# Side-chain substitutions in a minibinder for an HNH domain-containing protein

A phenylalanine on one of the target's helices lay amid a patch of aromatic and aliphatic side chains, bordered by polar loop residues. This patch, on an HNH domain-containing protein from Pseudomonadota, was the site for an 81-residue helical minibinder. All structures and binding effects described here were computed, and none was measured.

Target sequence: MTEASKQPRSTYYQAFVRDKFRCVYCEKDILESFDSFAASHLDHLKPESARGPCEDVWNRVTACGVCNSLKGAYDPVPGEHVTEENFATAVANAKDYIQKKRHGEANTSYFRDYQYWLEESAKIKAQSKR

Starting binder sequence: MDGEDFALEVLGEALDEPPDDPEERELVKAFARMVYEELYGPVATPEEAAEAERLLDAIDDPEAARRLVALFRRLRERRRQ

This is the structural model for those sequences.
């Protein structure tokens, strides 16, 4: 057989195609631009700090930059490993945690920074249009 | 990791052994077009742009897919100069 038929698909390929190139937590399409793709992460569903393996496709998911930052070191399956059987539950737990943070104090901090730089950018653009 | 190297690595794997599912195939094609339009189209000559469009349109053909990846690698090197 050809060498291609013997090579396992990379974790990146498997995760992106499984996840349809969408953040599993907020459904952002990471193919909407190269910047979105470049900012995306193959997030550790069980974090490295809780000994989540980096080589297991069931422990790796497509995440946009914001969701990855909000998830941080959250462990969706304390005392367990992520497996094919509990994958959907682990994702749902992480999604719930992230969505709560989006509406909580941490997201307020991101939102304040965004508003600040949005206003500063508008000032700079107005000055540059002379 | 360099995002351009990463993008070509993932795209190359997906085109070398495309998924069987038609929806997944369409996602791979969308990925290839995003890479071309965002990164490599701006540095392509008119001849290379015409070739890229033909190869993108014919991307289900494994020979066209291989030629597309080879063209993208050449254009990546040009971007880096």
């Amino acid at each position: 057989m050809t060498e291609a038929s013997k090579q396992p698909r990379s974790t990146y390929y498997q995760a992106f195609v499984r996840d349809k190139f969408r953040c599993v937590y907020c459904e952002k399409d990471i193919l909407e631009s190269f910047d979105s793709f470049a900012a995306s992460h193959l997030d550790h569903l069980k974090p490295e700090s809780a000994r989540g393996p980096c080589e297991d496709v069931w422990n790796r998911v497509t995440a946009c930059g914001v969701c990855n930052s909000l998830k941080g070191a959250y462990d969706p399956v304390p005392g367990e490993h992520v497996t094919e059987e509990n994958f959907a539950t682990a994702v749902a737990n992480a999604k719930d945690y992230i969505q709560k943070k989006r509406h909580g104090e941490a997201n307020t901090s991101y939102f304040r920074d965004y508003q600040y730089w949005l206003e500063e950018s508008a000032k700079i653009k107005a000055q540059s249009k002379r | 990791m360099d995002g351009e190297d990463f993008a070509l690595e993932v795209l190359g794997e997906a085109l070398d052994e495309p998924p069987d599912d038609p929806e997944e195939r369409e996602l791979v094609k969308a990925f290839a077009r995003m890479v071309y339009e965002e990164l490599y189209g701006p540095v392509a000559t008119p001849e290379e742009a015409a070739e890229a469009e033909r190869l993108l349109d014919a991307i289900d053909d494994p020979e066209a897919a291989r030629r597309l990846v080879a063209l993208f690698r050449r254009l990546r090197e040009r971007r880096r100069q």

Each design was made from, and compared with, the best design so far, initially the starting binder. Residues belong to the binder unless identified as the target's.

## Design 1

Changing Ala7 to Thr, Asp16 to Asn, Glu23 to Ala and Glu38 to Gln was flagged for a predicted affinity loss. Ala7 had packed against target Phe37, Glu23 against target Lys20 and Glu38 against target Phe34, while Asp16 had no stable partner. The variant could not be placed reliably. Branched threonine may have fitted poorly beside the Phe37 ring, but no substitution was isolated.

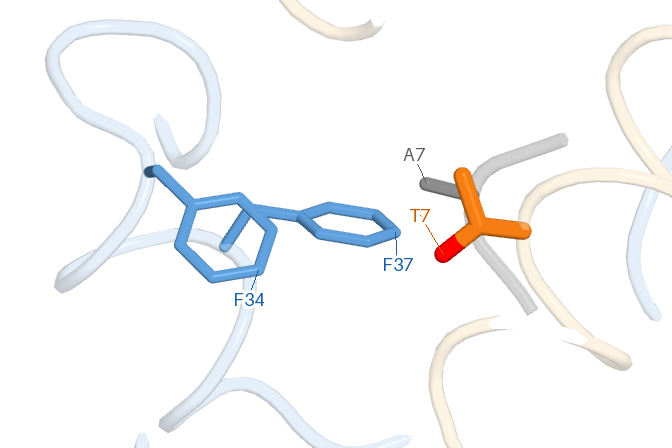
Ala7 to Thr beside target Phe34 and Phe37, with the old side chain gray, the new one orange and target residues blue. The close-ups each come from a single predicted structure, whose polar contacts are dashed; only those that persist from model to model count as bonds in the text.

## Design 2

With Glu13 to Trp, Glu17 to Arg, Leu27 to Glu and Met34 to Ala, predicted affinity was far lower, and the binding mode was unresolved. Glu13 had hydrogen-bonded to target Ser10, and the Glu17 backbone to target Arg9 and Tyr13. Leu27 had covered target Lys20 and Phe21, and Met34 target Ser33, Phe34 and Phe37. Charging one of these nonpolar side chains and truncating the other plausibly weakened the hydrophobic face.

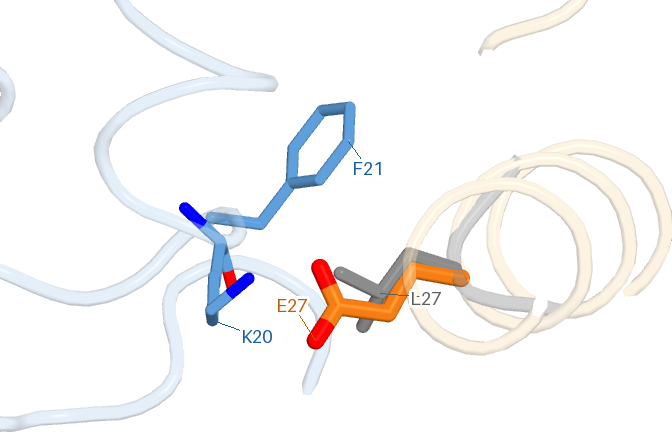
Leu27 to Glu near target Lys20 and Phe21, with the variant superimposed on the earlier design's pose.

## Design 3

Substituting Glu4 to Ile, Ala30 to Arg, Met34 to Arg and Leu39 to Asn seemed to hurt modelled binding. Glu4 had only grazed target Phe34, and Ala30 made no persistent contact, but Met34 and Leu39 had both packed on that ring. No dependable complex emerged, perhaps because charged and polar groups were poor replacements against an aromatic surface.

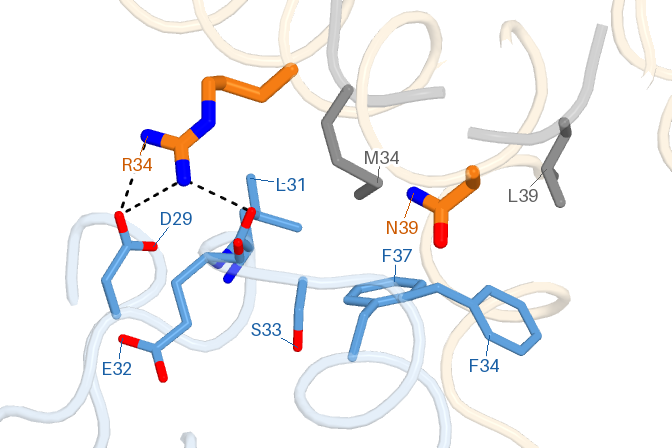
Met34 to Arg and Leu39 to Asn, with target Asp29, Leu31, Glu32, Ser33, Phe34 and Phe37.

## Design 4

Phe6 to Met with Glu24 to Asp was flagged for a large predicted affinity gain, and both were carried forward. Phe6 had packed on target Tyr12, Phe16 and Phe37; Met6 kept Tyr12 and Phe37, and its flexible chain may have fitted among the rings more easily. Asp24 retained the contact with target Val17 and added a salt bridge to target Lys20.

Elsewhere, Pro19 reached target Val17 and Glu38 hydrogen-bonded to the target Phe34 backbone, while Glu17 lost its backbone bond to target Arg9 and Met34 left target Phe37. The credit could not be divided between the substitutions.

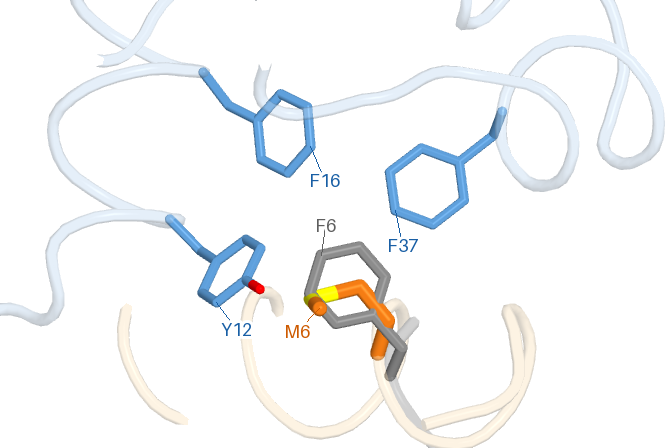
Phe6 to Met among target Tyr12, Phe16 and Phe37.

## Design 5

For the variant with Ala7 to Met, Glu13 to Gln, Glu17 to Phe and Pro19 to Gln, computed affinity was much lower, with no trustworthy placement. Ala7 had contacted target Phe37, Glu13 target Ser10, and Pro19 target Tyr13 and Val17, while Glu17 had formed a salt bridge with target Lys6. Crowding at position 7 or a looser loop without proline could have contributed.

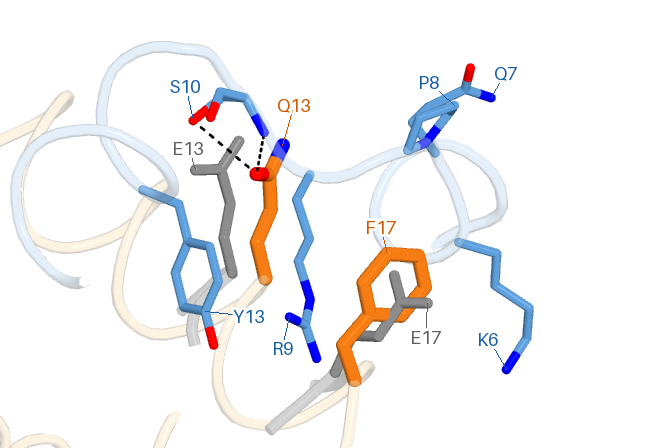
Glu17 to Phe and Glu13 to Gln beside target residues Lys6 through Ser10 and Tyr13.

## Design 6

The Glu38 to Tyr change seemed to hurt predicted binding badly. Tyrosine still packed on target Phe34, but lost glutamate's contact with target Ser33 and its hydrogen bond to the Phe34 backbone. Farther away, Pro19 left target Tyr13 and Val17, and the Glu17 backbone bond switched from target Tyr13 to Arg9. An extra ring was apparently no substitute for a carboxylate able to accept a backbone hydrogen bond.

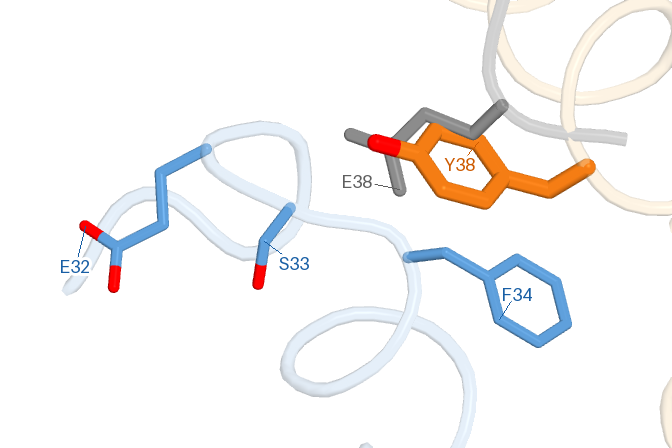
Glu38 to Tyr next to target Glu32, Ser33 and Phe34.

## Design 7

Combining Met6 to Arg, Glu13 to Trp, Pro19 to Leu and Leu27 to Glu was flagged for a large predicted affinity loss. The variant's position on the target was uncertain. Met6 had lain against target Tyr12 and Phe37, and Leu27 against target Lys20 and Phe21, so charges entered two largely nonpolar contacts. The Glu13 bond to target Ser10 and Pro19 packing on target Tyr13 and Val17 were also at stake.

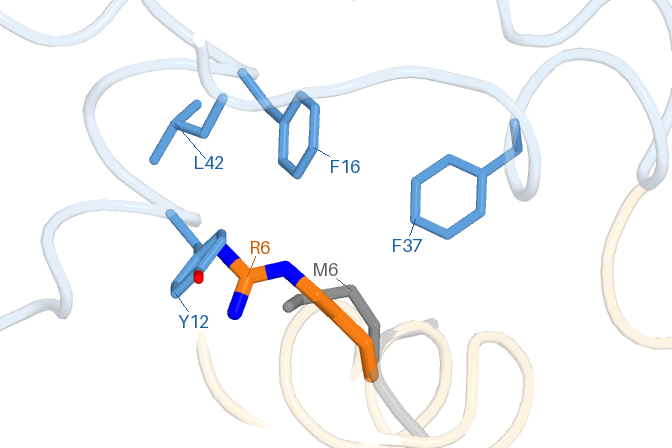
Met6 to Arg near target Tyr12, Phe16, Phe37 and Leu42, with the variant overlaid on the earlier design's pose.

## Design 8

With Glu13 to Asp, Glu17 to Ser, Pro18 to Val and Asp24 to Glu, modelled affinity was lower. Asp13 bonded to target Ser10 and also engaged target Arg9. Ser17 made a backbone bond to target Arg9 but lost the links to target Lys6 and Tyr13, and Val18 merely brushed Arg9, to which Pro18 had hydrogen-bonded. Glu24 bonded to target Tyr13, leaving the salt bridge with target Lys20 to Glu23. Pro19 lost its packing, suggesting that the new polar contacts did not compensate for a displaced loop.

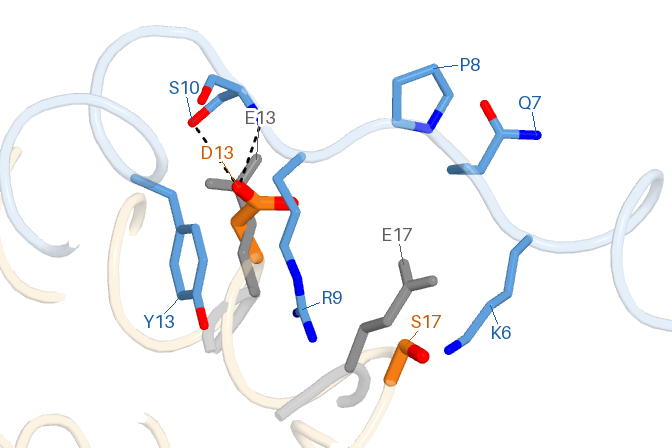
Glu13 to Asp and Glu17 to Ser alongside target residues Lys6 through Ser10 and Tyr13.

## Design 9

Changing Gly3 to Asp, Ala7 to Tyr, Phe31 to Trp and Glu38 to Thr seemed to hurt computed binding severely, leaving no credible bound arrangement. Gly3 had skimmed target Phe34, Phe37 and Ala38, and Glu38 had bonded to the target Phe34 backbone. Ala7 and Phe31 had shared target Phe37, with Phe31 also covering target Phe21 and Leu31. Enlarging both may have overfilled the center of the interface.

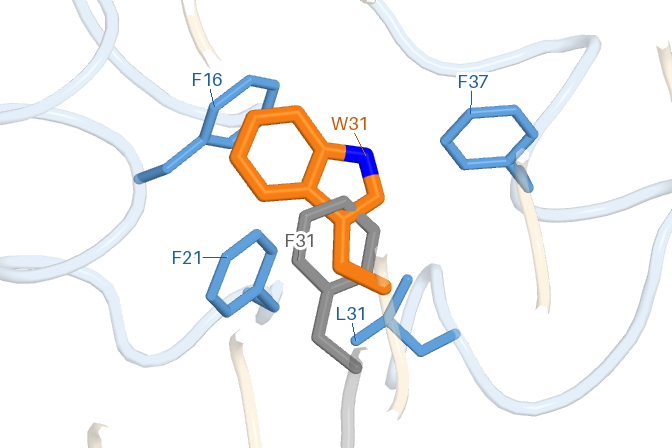
Phe31 to Trp among target Phe16, Phe21, Leu31 and Phe37.

## Design 10

Glu13 to Asp alone was flagged for a predicted affinity loss. Aspartate kept a hydrogen bond to target Ser10 but packed on target Arg9 and Tyr13 instead of Ser10, and Pro18 lost its backbone bond to Arg9. Since the charge was unchanged, glutamate's longer reach or greater helix propensity probably mattered.

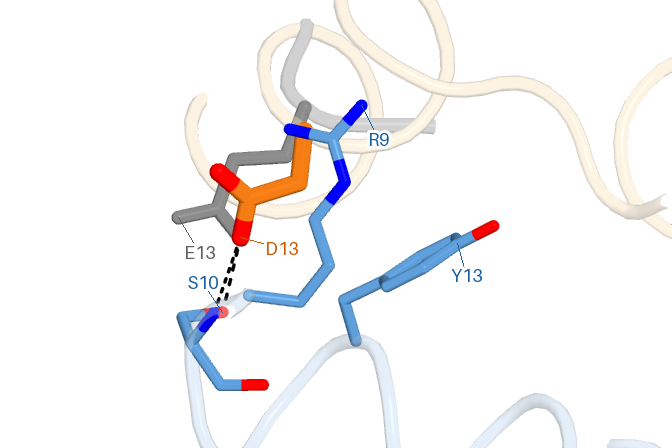
Glu13 to Asp with target Arg9, Ser10 and Tyr13.

## Design 11

With Gly3 to Glu and Val69 to Lys, predicted affinity was far lower, and no complex was modelled with confidence. Gly3 had lain close to nonpolar target Phe34, Phe37 and Ala38, an unpromising setting for a carboxylate. Val69, in the fourth helix, had no consistent target contact, although lysine there might have disturbed the binder's fold.

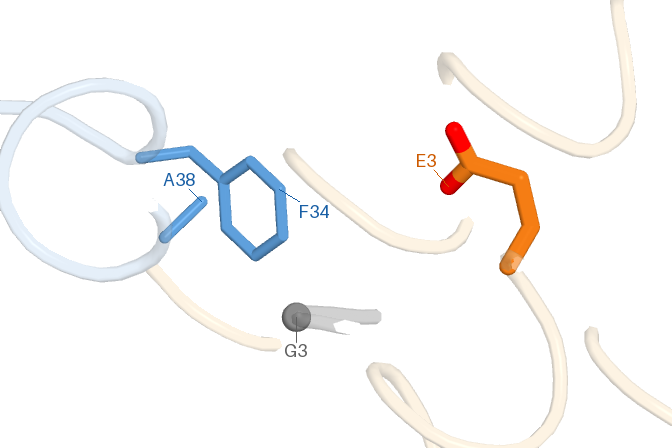
Gly3 to Glu near target Phe34 and Ala38, with the variant placed on the earlier design's pose.

## Design 12

The Met34 to His change seemed to hurt predicted binding greatly. Methionine had packed on target Ser33 and Phe34, whereas the histidine variant found no reliable placement. A rigid, polar ring presumably could not follow this surface as a flexible nonpolar chain did, in keeping with the poorer predictions for the designs containing Ala34 or Arg34.

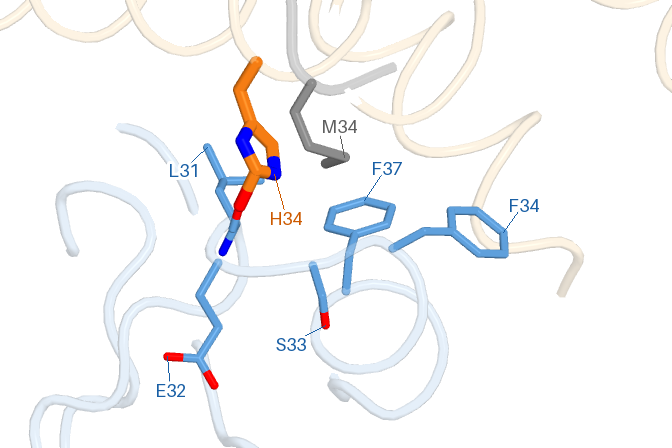
Met34 to His with target Leu31, Glu32, Ser33, Phe34 and Phe37.

## Design 13

Pro19 to Leu was flagged for a large predicted affinity loss. Proline had packed on target Tyr13 and Val17; leucine made only glancing contact with Tyr13. The backbone bonds from Glu17 to target Tyr13 and from Pro18 to target Arg9 disappeared, although Asp21 gained a salt bridge to target Lys20. Proline's constrained backbone probably helped to hold the loop in shape.

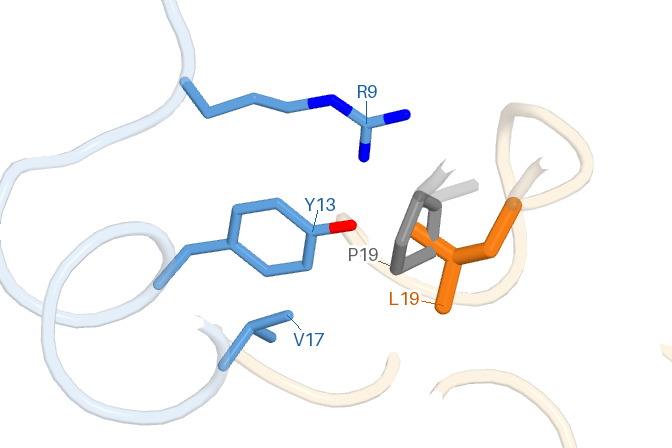
Pro19 to Leu beside target Arg9, Tyr13 and Val17.

## Design 14

For the Leu27 to Phe and Phe31 to Leu variant, computed affinity was much lower, and the bound orientation was undetermined. Leu27 had packed on target Lys20 and Phe21, and Phe31 on target Phe21, Leu31 and Phe37. The swap preserved the binder's composition, so side-chain shape at each position appeared to matter beyond overall hydrophobicity.

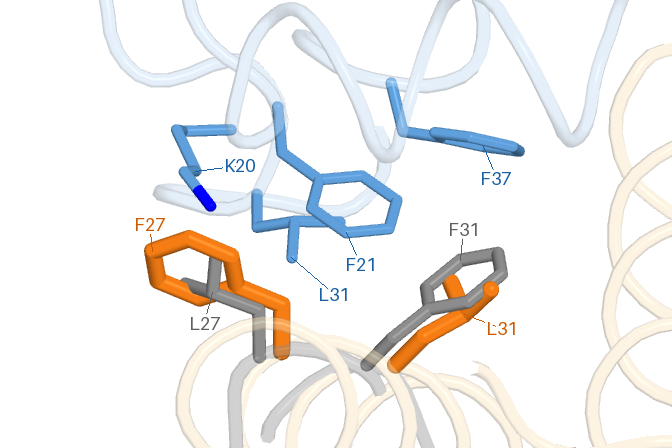
Phe31 to Leu and Leu27 to Phe against target Lys20, Phe21, Leu31 and Phe37.

## Design 15

The Gly3 to Pro change seemed to help predicted binding and was carried forward. Where glycine had hardly reached the target, proline packed on target Phe34 and Ala38, and Met34 additionally contacted target Leu31. Proline is well tolerated at the start of a helix, and its compact ring probably filled a shallow nonpolar gap.

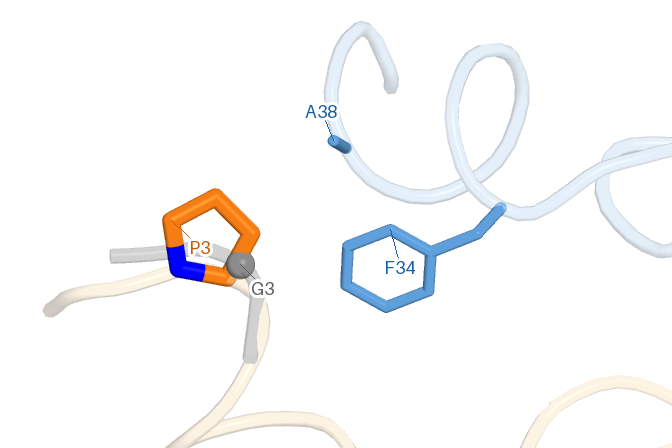
Gly3 to Pro beside target Phe34 and Ala38.

## Design 16

Asp24 to Glu was flagged as roughly neutral for predicted affinity and was not retained. Glutamate kept target Val17, and packed on and hydrogen-bonded to target Tyr13, while Glu23 took over the salt bridge to target Lys20. Glu13 gained contact with target Arg9, but Val10 left target Tyr12, and Glu17 and Pro18 each lost a backbone bond. These exchanges apparently balanced, hinting that Met6 had mattered more than Asp24 in design 4.

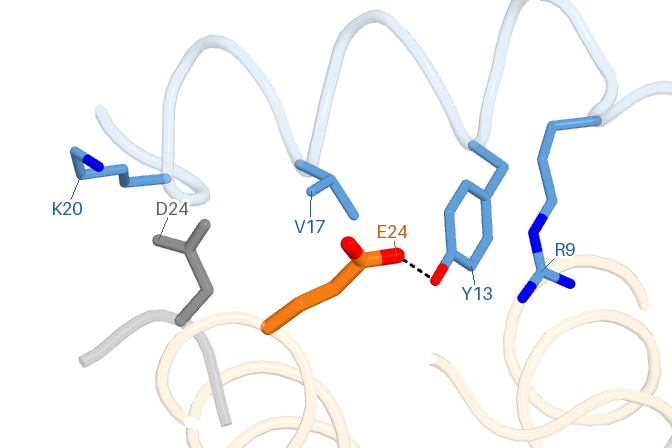
Asp24 to Glu with target Arg9, Tyr13, Val17 and Lys20.

## Design 17

With Glu13 to Tyr and Phe31 to Met, modelled affinity was lower. The new tyrosine packed on target Lys6, Ser10 and Tyr13 but lost glutamate's hydrogen bonds to Ser10. Met31 kept the partners of Phe31, target Phe21, Leu31 and Phe37. Pro18 also lost its bond to target Arg9, and Pro19 its contact with target Tyr13. The missing hydrogen bonds offered one explanation, although looser packing by methionine was not excluded.

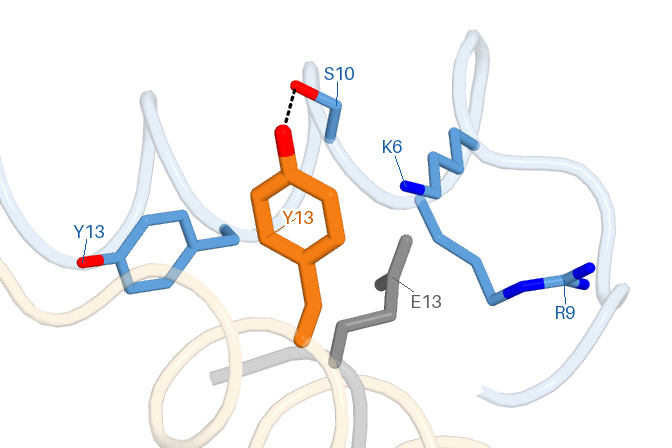
Glu13 to Tyr near target Lys6, Arg9, Ser10 and Tyr13.

## Design 18

The Pro3 to Ile change seemed to hurt computed binding substantially. Isoleucine kept target Ala38 but exchanged target Phe34 for Phe37. Met34 and Glu38 both left target Ser33, and Pro19 left target Tyr13. The bulkier, branched side chain may have shifted the binder, suggesting that nonpolar character alone was insufficient here.

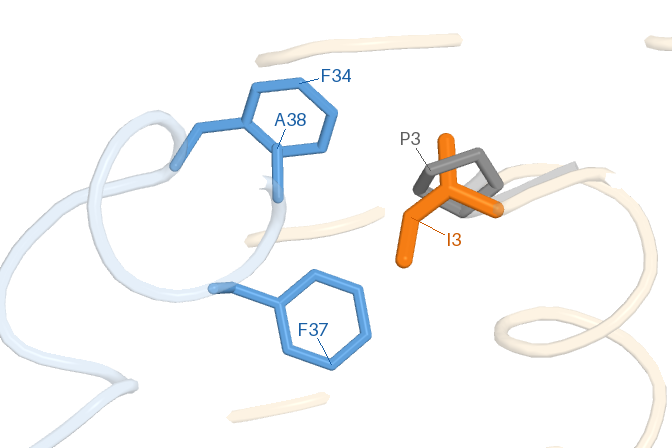
Pro3 to Ile with target Phe34, Phe37 and Ala38.

## Design 19

Combining Ala14 to Met, Glu17 to Phe, Asp24 to Glu and Tyr36 to Phe was flagged for a predicted affinity gain, and all four were kept. Met14 extended alanine's contact with target Tyr13 to target Phe21. Phe17 preserved the backbone bonds to target Arg9 and Tyr13, so it was unlikely to have been the sole problem in design 5. Glu24 kept target Val17 but gave up the salt bridge to target Lys20, and position 36 remained without a stable partner.

Met34 regained target Phe37, while Met6 lost a contact with target Phe16 and Pro19 left target Tyr13. The added packing of Met14 was a plausible contributor, but it was never tested alone.

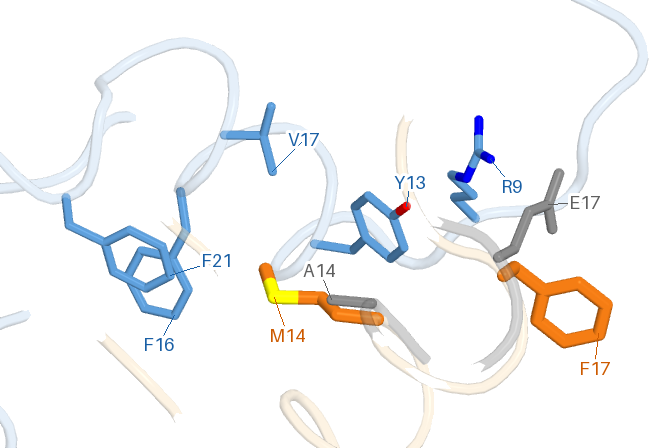
Glu17 to Phe and Ala14 to Met with target Arg9, Tyr13, Phe16, Val17 and Phe21.

## The final design and the preferences of the site

Design 19 was the best overall, with a confidently modelled interface and predicted binding far better than that of the starting binder. It differed from the start by Pro3, Met6, Met14, Phe17 and Phe36, position 24 having returned to glutamate.

Final binder sequence: MDPEDMALEVLGEMLDFPPDDPEERELVKAFARMVFEELYGPVATPEEAAEAERLLDAIDDPEAARRLVALFRRLRERRRQ

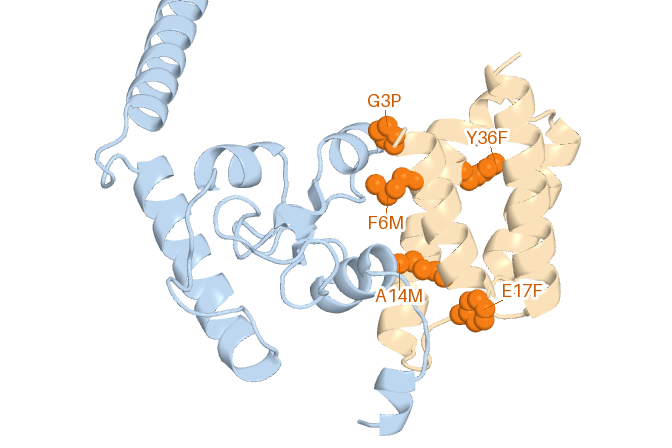
The whole final complex, with the target pale blue, the binder pale orange and side chains that differ from the start as orange spheres.

The predictions favored a closely fitted nonpolar face over the target's aromatic patch. On the first helix, this meant compact Pro3 against target Phe34 and Ala38, flexible Met6 and small Ala7 against target Phe37, Val10 against target Tyr12, and Met14 spanning target Tyr13 and Phe21. On the second, Leu27 and Phe31 covered target Phe21, while Met34 and Leu39 covered target Phe34. Several of these preferences rested only on combined substitutions.

At the rim, the predictions favored Glu13 bonding to target Ser10, Glu38 bonding to the target Phe34 backbone, and an acidic residue near target Lys20. The loop did best with its prolines intact and its backbone bonded to target Arg9 and Tyr13, and position 24 accepted either acid. The predictions argued against charged or polar groups in the nonpolar face, bulk at positions 3 and 7, swapping Leu27 and Phe31, shortening Glu13, and replacing either rim glutamate at 13 or 38 with an aromatic ring.